Tuning a minibinder against a spider Apple domain

The starting design is a 68-residue minibinder that lays one strand alongside a strand of its target, an Apple domain-containing protein from Araneidae.

Target: MLSGILTKTVKSFQIMLVLYFSVVIYSSVAQSESLACSMEMQSFELVTGYVFTAPDDTLELVPGTLHLTECLSYCRHNTSCRAVNFETGLCVLFSSSASDRPEALTSSEFPVFTIYAQKICLQGTHSLADHMII

Starting binder: EEIDLEDPPKDGKIWVRALQNPDGKITLEFRAPLPDESPIALLLRQEFPSLEEAREIAKQIIKAVRPQ

Predicted structure:
């Protein structure tokens, strides 16, 4: 009698756990698809003449970076990187972007030519025009 | 409205054009691959007050992208 009652309770609990894990796994996969962007679809939107100032979000400073494409490659291979500042000889990686901190993106001061680049996902052919906020 | 840029990039993978907007400002469009072979990986669409300024910026972006 007591064993039969426990068996029914355990089976119901086990069914709930299976359903709970299925929901959690499905939510994680769906969230990964909505948040994760394949390496082939990762791109950068550029704005010249601007500097992103977010010292608390600085991931890495890479002095000696002579080309923008090197700077962007560092950011692309860092899953925490969301944006960079680039000038010849310096690449700075950030864990946030102007989408998170629009006030942190300001005009750069003369005479330095600077590029702000933000990691984006090309989930469609219209992303270029629609992602130019500034 | 597309305006011819004087010096097209030597690298056939870099794409750049200038468009004159109705208000007379110039929209510069730029696309280039990353070194790890992404098909379209660098994007710029930005307005400038003049064609002369847009041409100068295009030259500087191409210089910044080109490996040495």
């Amino acid at each position: 009698m007591l064993s039969g009652i426990l068996t029914k309770t355990v089976k119901s609990f086990q069914i709930m756990l299976v359903l709970y894990f299925s929901v959690v796994i499905y939510s994680s996969v769906a969230q990964s698809e909505s948040l994760a962007c394949s390496m082939e679809m990762q791109s950068f939107e550029l704005v010249t003449g601007y500097v992103f100032t977010a010292p608390d979000d600085t991931l890495e400073l890479v002095p000696g970076t002579l080309h923008l494409t090197e700077c962007l490659s560092y950011c692309r291979h860092n899953t925490s990187c969301r944006a960079v500042n680039f000038e010849t000889g310096l690449c700075v990686l950030f864990s946030s972007s102007a989408s998170d901190r629009p006030e942190a993106l300001t005009s750069s001061e003369f005479p330095v030519f600077t590029i702000y680049a933000q990691k984006i996902c090309l989930q469609g052919t219209h992303s270029l025009a629609d992602h130019m906020i500034i | 409205e597309e305006i011819d840029l004087e010096d097209p990039p030597k690298d056939g993978k870099i794409w750049v054009r200038a468009l004159q907007n109705p208000d007379g400002k110039i929209t510069l469009e730029f696309r280039a691959p990353l070194p790890d072979e992404s098909p379209i990986a660098l994007l710029l669409r930005q307005e400038f007050p003049s064609l002369e300024e847009a041409r100068e910026i295009a030259k500087q972006i191409i210089k910044a992208v080109r490996p040495q």

All structures and binding effects here are computed estimates that await experimental confirmation.

In the binder's third strand, Ala41 and Leu43 hydrogen-bond to the target backbone at Phe44, and Leu43 also at Leu46. The binder's second helix rests against target Thr48, Leu68, Thr69 and Phe113, while its Asp36 forms a salt bridge with target Arg76. Each candidate makes replacements in the reference, the best binder so far.

Problem. Does Arg17Leu make this a weaker binder?

Solution. No, predicted binding is about unchanged, and the reference stays. On the first strand, arginine has no steady target contact, and leucine only grazes target Leu128 and Met132. The pose shifts, trading some contacts for others.

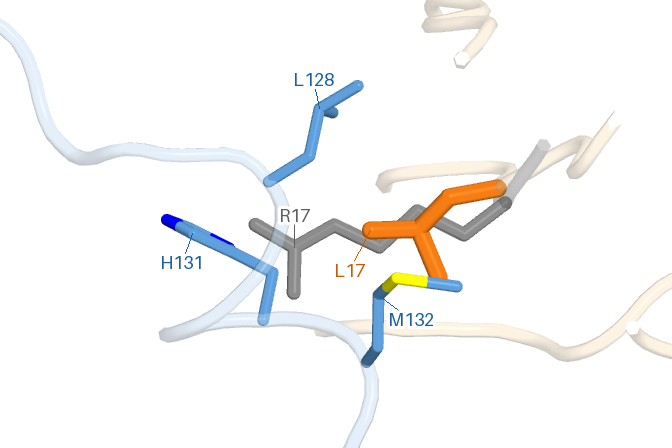
Arg17Leu near target Leu128 and Met132, with the old binder laid onto the new pose, the old side chain gray, the new one orange and target residues blue. Here and below, any dashes link polar atoms that lie close in one sampled model; the text goes by what most predictions agree on, which may be fewer bonds.

Problem. Which direction does binding move with Ile40Leu?

Solution. Nowhere; the prediction stays flat, so isoleucine remains. This third-strand position swaps a glancing touch on target Ser43 for packing against Met41, perhaps offset by binder Ser38 losing its hydrogen bond to target Arg76.

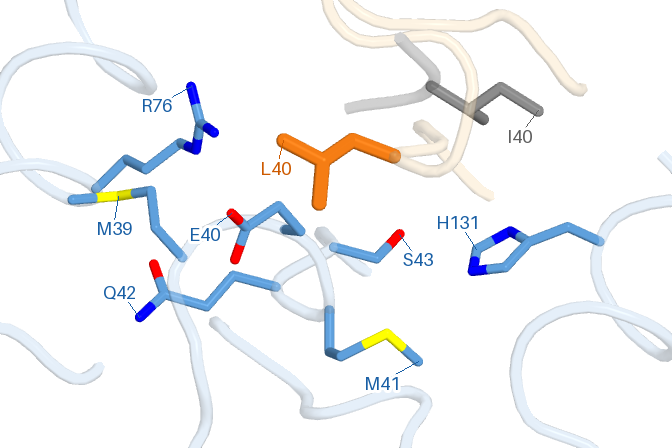
Ile40Leu beside target Met41 and Ser43.

Problem. With Trp15Arg + Arg17Leu + Leu43Phe, would you call the binder stronger or weaker?

Solution. Stronger, by prediction, and this becomes the reference. Positions 15 and 17 make no steady target contact before or after. Position 43 keeps its backbone pairing but leaves target Leu128 for Ser43, Leu122 and His126. In the shifted pose, binder Arg45 gains a salt bridge to target Glu45. The broad aromatic ring plausibly helps, although its effect is not isolated.

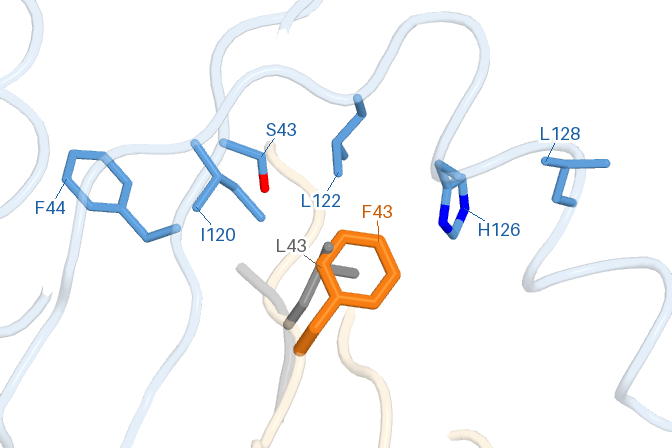
Leu43Phe among target Ser43, Leu122 and His126.

Problem. How does Phe43Ile + Arg45Met + Ile57Trp + Ile61Thr affect recognition of the target?

Solution. Predicted recognition suffers greatly, and the candidate is dropped. No reliable pose emerges, so only the old contacts offer clues. Methionine cannot reproduce Arg45's salt bridge, isoleucine removes the ring at 43, and both helix replacements alter residues near target Thr48. Any of these could contribute.

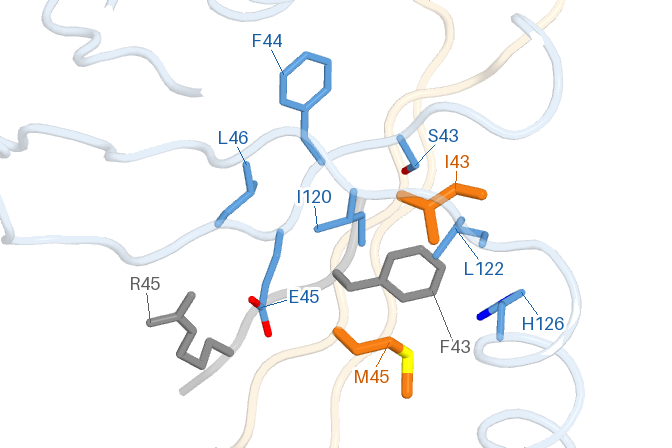
Phe43Ile + Arg45Met laid onto the earlier pose, near target Ser43, Glu45 and Leu122.

Problem. Does Leu19Met + Ala32Tyr + Asp36Gln + Leu44Lys weaken binding?

Solution. Yes, predicted binding is far weaker, with no dependable pose, so the reference holds. Binder positions 19, 32 and 36 have little or no target contact beforehand, whereas Leu44 lies against target Leu46. Putting a charge on that hydrophobic contact is a plausible but unproven cause.

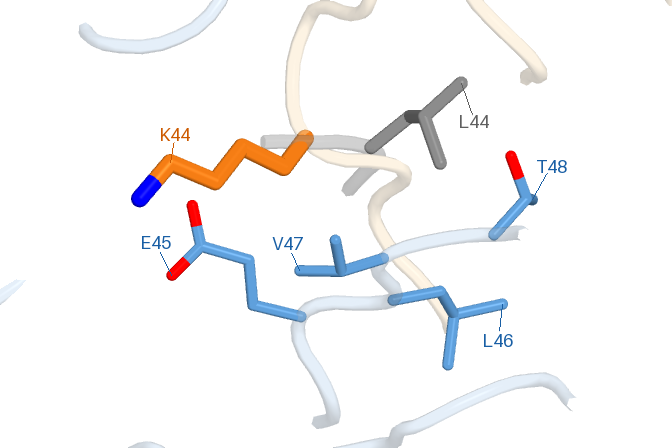
Leu44Lys near target Leu46.

Problem. Which way does binding move with Phe43Tyr?

Solution. It stays level in the model, and phenylalanine is retained. Tyrosine preserves the backbone bonds and the packing against target Ser43 and Leu122, exchanging His126 for Leu128. The site appears to accept either ring, with no evident benefit from the hydroxyl.

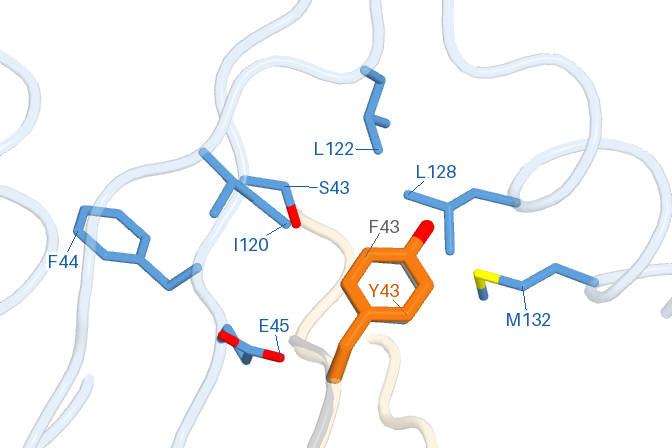
Phe43Tyr among target Ser43, Leu122 and Leu128.

Problem. Would Leu19Phe + Phe43Leu + Arg45Leu + Gln60Tyr give a stronger or weaker binder?

Solution. Weaker, as computed, so it is set aside. Leu43 loses the ring's contacts, and Leu45 loses the salt bridge to target Glu45 and a hydrogen bond to Gln118. These losses seem to outweigh binder Tyr60's new bond to the backbone of target Phe113 and its packing against Ile115. Position 19 still makes no steady contact.

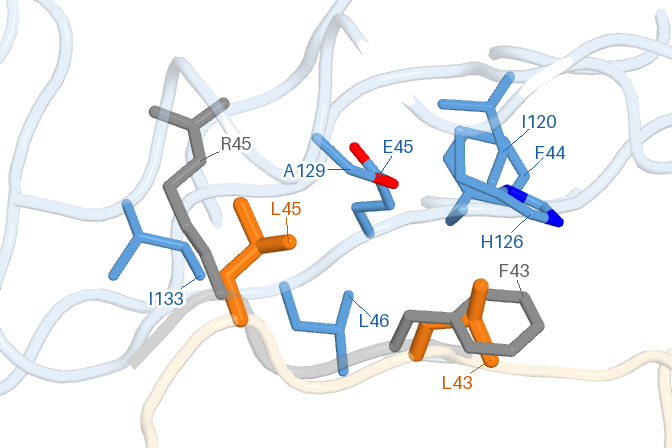
Phe43Leu + Arg45Leu along target Phe44, Glu45 and Leu46.

Problem. What does Val65Leu do to recognition?

Solution. Predicted recognition improves, giving a new reference. At the end of the second helix, leucine keeps valine's contacts with target Leu68 and Thr69 and adds a backbone hydrogen bond to Thr69. The longer, more helix-friendly side chain may seat this end better. Elsewhere, binder Glu29 picks up target His131.

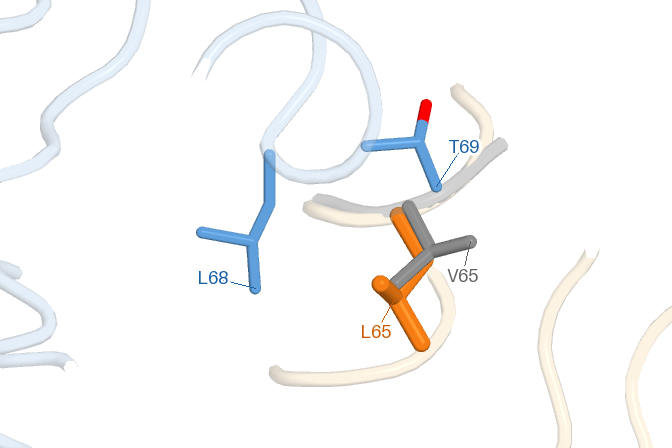
Val65Leu beside target Leu68 and Thr69.

Problem. Does Glu1Leu + Phe43His + Leu44Phe + Gln46Leu make the binder weaker?

Solution. Yes, far weaker by prediction, and it is discarded without a trustworthy pose. Leucine cannot supply Gln46's side-chain hydrogen bonding to target Thr48, and histidine makes position 43 more polar. Phenylalanine may crowd target Leu46, while Glu1's contact with target Ile134 may also change. These effects cannot be separated.

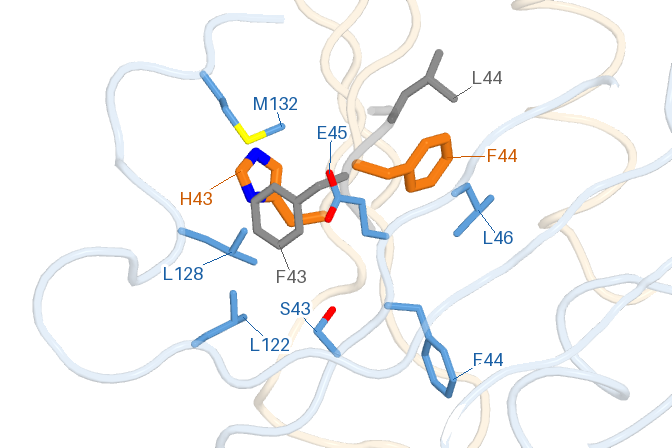
Phe43His + Leu44Phe near target Ser43, Leu46 and Leu122.

Problem. In which direction does Glu37Gly move binding?

Solution. Upward in the prediction, so glycine joins the reference. This third-strand glutamate forms a salt bridge with target Arg76 and a hydrogen bond with His77, whereas glycine has no steady partner. Binder Glu29 also lets go of target His131. The contacts do not explain the gain; extra backbone freedom is one possibility.

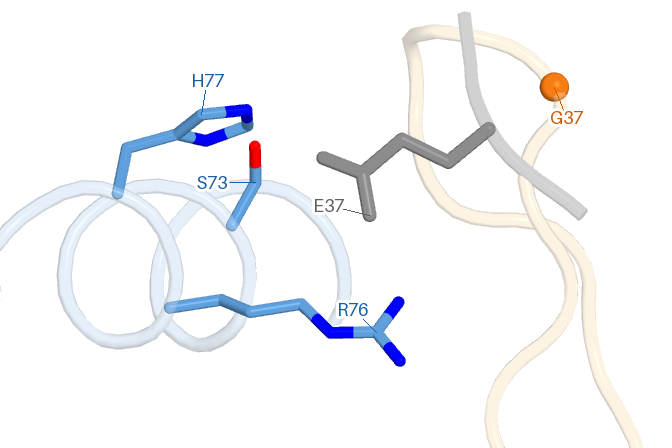
Glu37Gly near target Arg76 and His77.

Problem. After Ile40Val + Ile61Val + Leu65Ile + Pro67Gly, would you expect a stronger or weaker binder?

Solution. Stronger, the model says, and all four carry forward. Val40 still meets target Phe44, while Val61 loosens its touch on target Thr48. Ile65 keeps its packing but moves its backbone bond from target Thr69 to His67. Gly67 also hydrogen-bonds to that histidine, replacing proline's packing. As the pose shifts, binder Ala64 settles against target Leu68 and Phe86. A more adaptable helix end may be responsible, but no single replacement earns the credit.

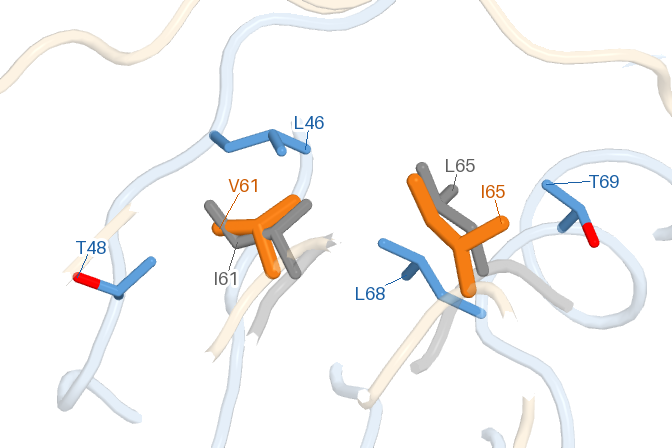
Leu65Ile + Ile61Val with target Leu46, Thr48, Leu68 and Thr69.

Problem. Can you work out how Glu29Ile + Arg45Lys + Ala64Leu + Gly67Pro affects recognition?

Solution. Modelled recognition suffers badly, and the reference stands. Lys45 lacks arginine's polar links to target Glu45 and Gln118. Leu64 trades packing on target Leu68 for Ile115, and binder positions 65 and 67 lose their backbone bonds to target His67. Ile29 gives up only a faint contact. Disturbing two regions together may explain the size of the drop.

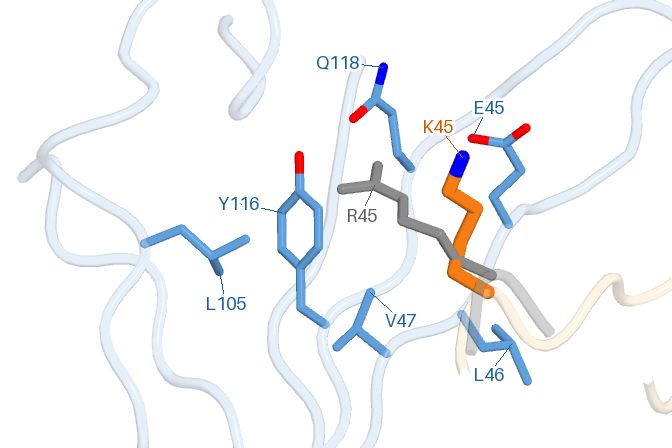
Arg45Lys near target Glu45, Val47 and Gln118.

Problem. Is the binder weaker with Leu17Arg + Ser38Ile + Leu42Tyr + Phe43Ala?

Solution. Yes, it is predicted to be much weaker and is not kept. Ala43 retains the backbone pairing but loses packing against target Ser43, Ile120 and Leu122, and binder Ala41 loses its backbone bond. Tyr42 keeps leucine's partners, Ile38 leans on target Arg76, and position 17 stays uninvolved. The missing ring is a likely contributor, though not tested alone.

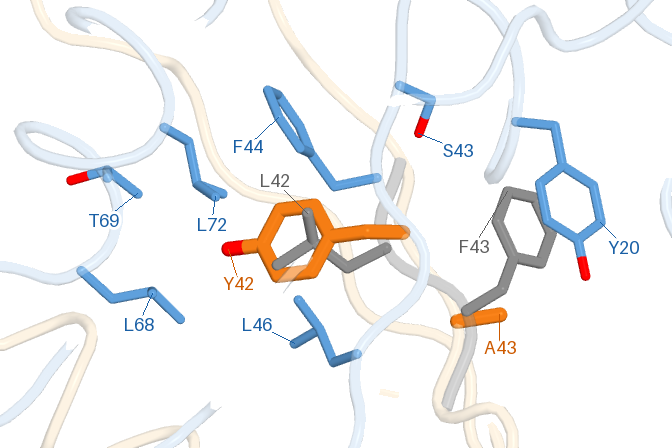
Phe43Ala + Leu42Tyr near target Phe44, Leu46 and Leu72, with the old binder laid onto the new pose.

Problem. Which direction does binding move with Arg45Lys alone?

Solution. Downward, as computed, so arginine stays. In this loop, lysine preserves the charge, the backbone bond and the packing against target Glu45 and Val47. Yet the salt bridge to Glu45 and the hydrogen bond to target Gln118 disappear. Arginine's longer reach and forked tip probably let it serve both partners at once.

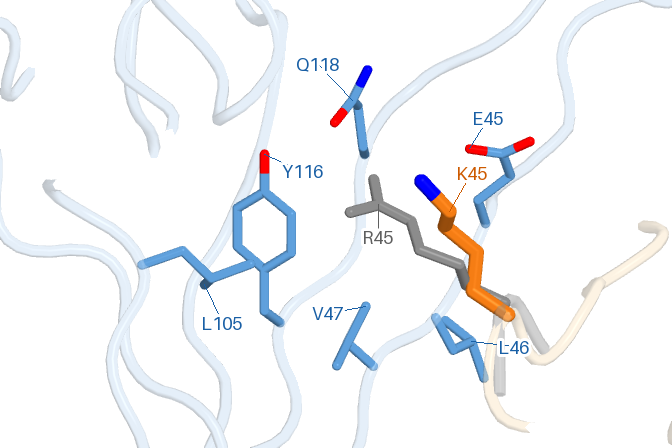
Arg45Lys with target Glu45 and Gln118.

Problem. Would you call the result of Ile3Met + Leu5Ala + Glu29Phe + Gly67Ala stronger or weaker?

Solution. Weaker in the prediction, leaving the reference unchanged. Positions 3 and 5 have no steady target contact either way, and Phe29 gains packing against target Leu128. Ala67 touches target Leu66 and His67, but both it and binder Arg66 lose backbone bonds to that histidine, which may be the larger effect.

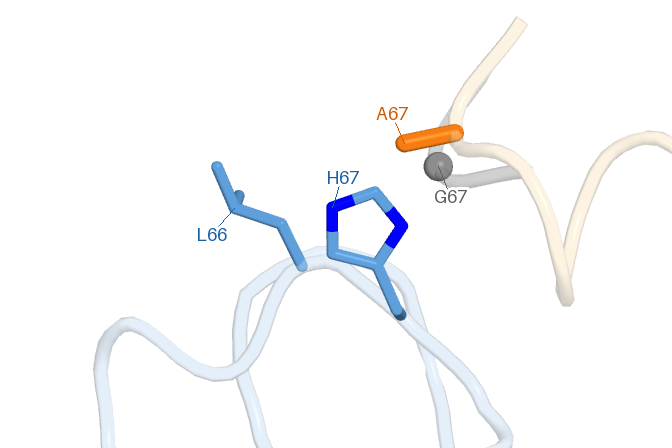
Gly67Ala beside target Leu66 and His67.

Problem. What is the effect of Ala41Leu on recognition?

Solution. Predicted recognition looks essentially the same, so alanine remains. Leucine keeps the strand's backbone bond to target Phe44 and reaches Leu122. Binder Phe43 already contacts that residue in the reference, so further packing may add little.

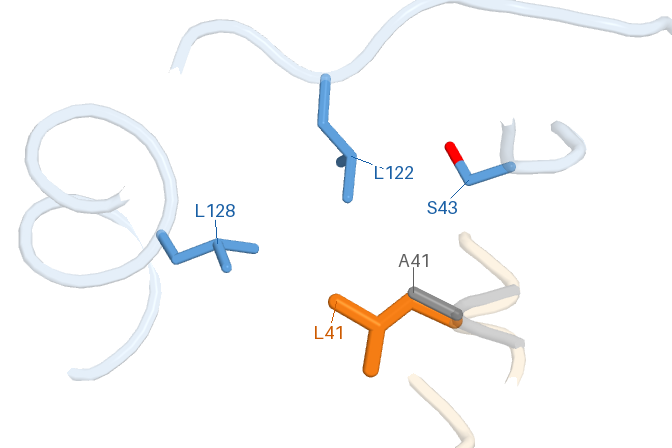
Ala41Leu near target Ser43 and Leu122.

Problem. Does Ala32Gln + Leu34Gln + Arg45Phe + Gln46Phe weaken the binder?

Solution. Yes, computed binding falls sharply, no credible pose is found, and the candidate is dropped. Phenylalanines cannot replace the loop's side-chain bonds to target Glu45, Gln118 and Thr48. On the second strand, Ala32 only brushes the target, but replacing Leu34 may disturb packing against target Thr69, Ser73 and Arg76.

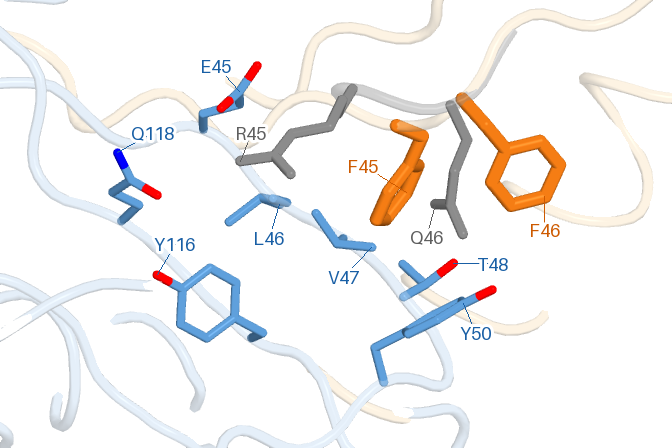
Arg45Phe + Gln46Phe laid onto the earlier pose, near target Glu45, Thr48 and Gln118.

Problem. Which way does Arg66Leu move binding?

Solution. Nowhere; predicted binding stays flat despite a shifted pose, and arginine is kept. Both residues bond to target His67 through their backbone, which probably explains why this helix position tolerates the swap.

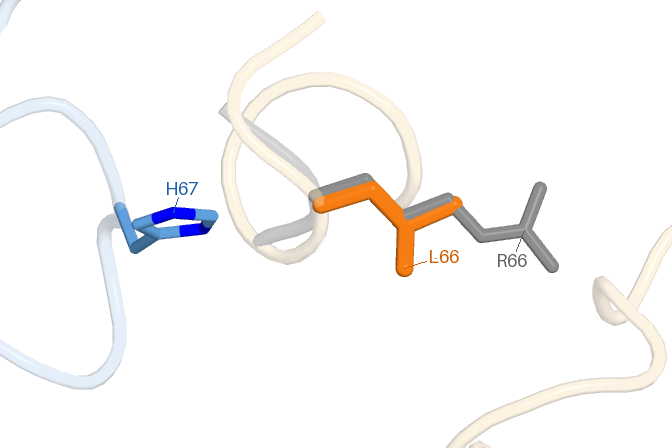
Arg66Leu beside target His67, with the old binder laid onto the new pose.

The best design carries Trp15Arg + Arg17Leu + Glu37Gly + Ile40Val + Leu43Phe + Ile61Val + Val65Ile + Pro67Gly. Its predicted binding is far better than the starting design's, and its interface is modelled with confidence.

Final binder: EEIDLEDPPKDGKIRVLALQNPDGKITLEFRAPLPDGSPVALFLRQEFPSLEEAREIAKQVIKAIRGQ

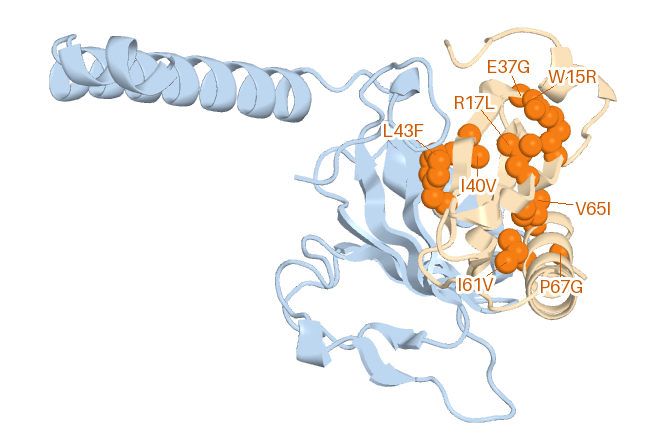
The final complex, with the target pale blue, the binder pale orange and side chains that differ from the start as orange spheres.

The predictions favor a binder that pairs its backbone at positions 41, 43 and 45 with target Phe44 and Leu46. Along this stretch they favor phenylalanine or tyrosine at 43, facing target Ser43 and Leu122, and arginine at 45, linking target Glu45 and Gln118. The best design also keeps hydrophobic leucines at 34, 42 and 44, and Gln46 for bonding to target Thr48, although none of these is tested alone.

Around the helix end, the favored arrangement is a small Ala64, leucine or isoleucine at 65 against target Leu68 and Thr69, and Gly67, with backbone groups free to meet target His67. Glycine is also preferred to glutamate at 37. The predictions argue against lysine at 45 and, less certainly because the replacements come in groups, against shrinking the ring at 43, placing a charge at 44, making 45 or 46 nonpolar, or restricting the backbone at 67.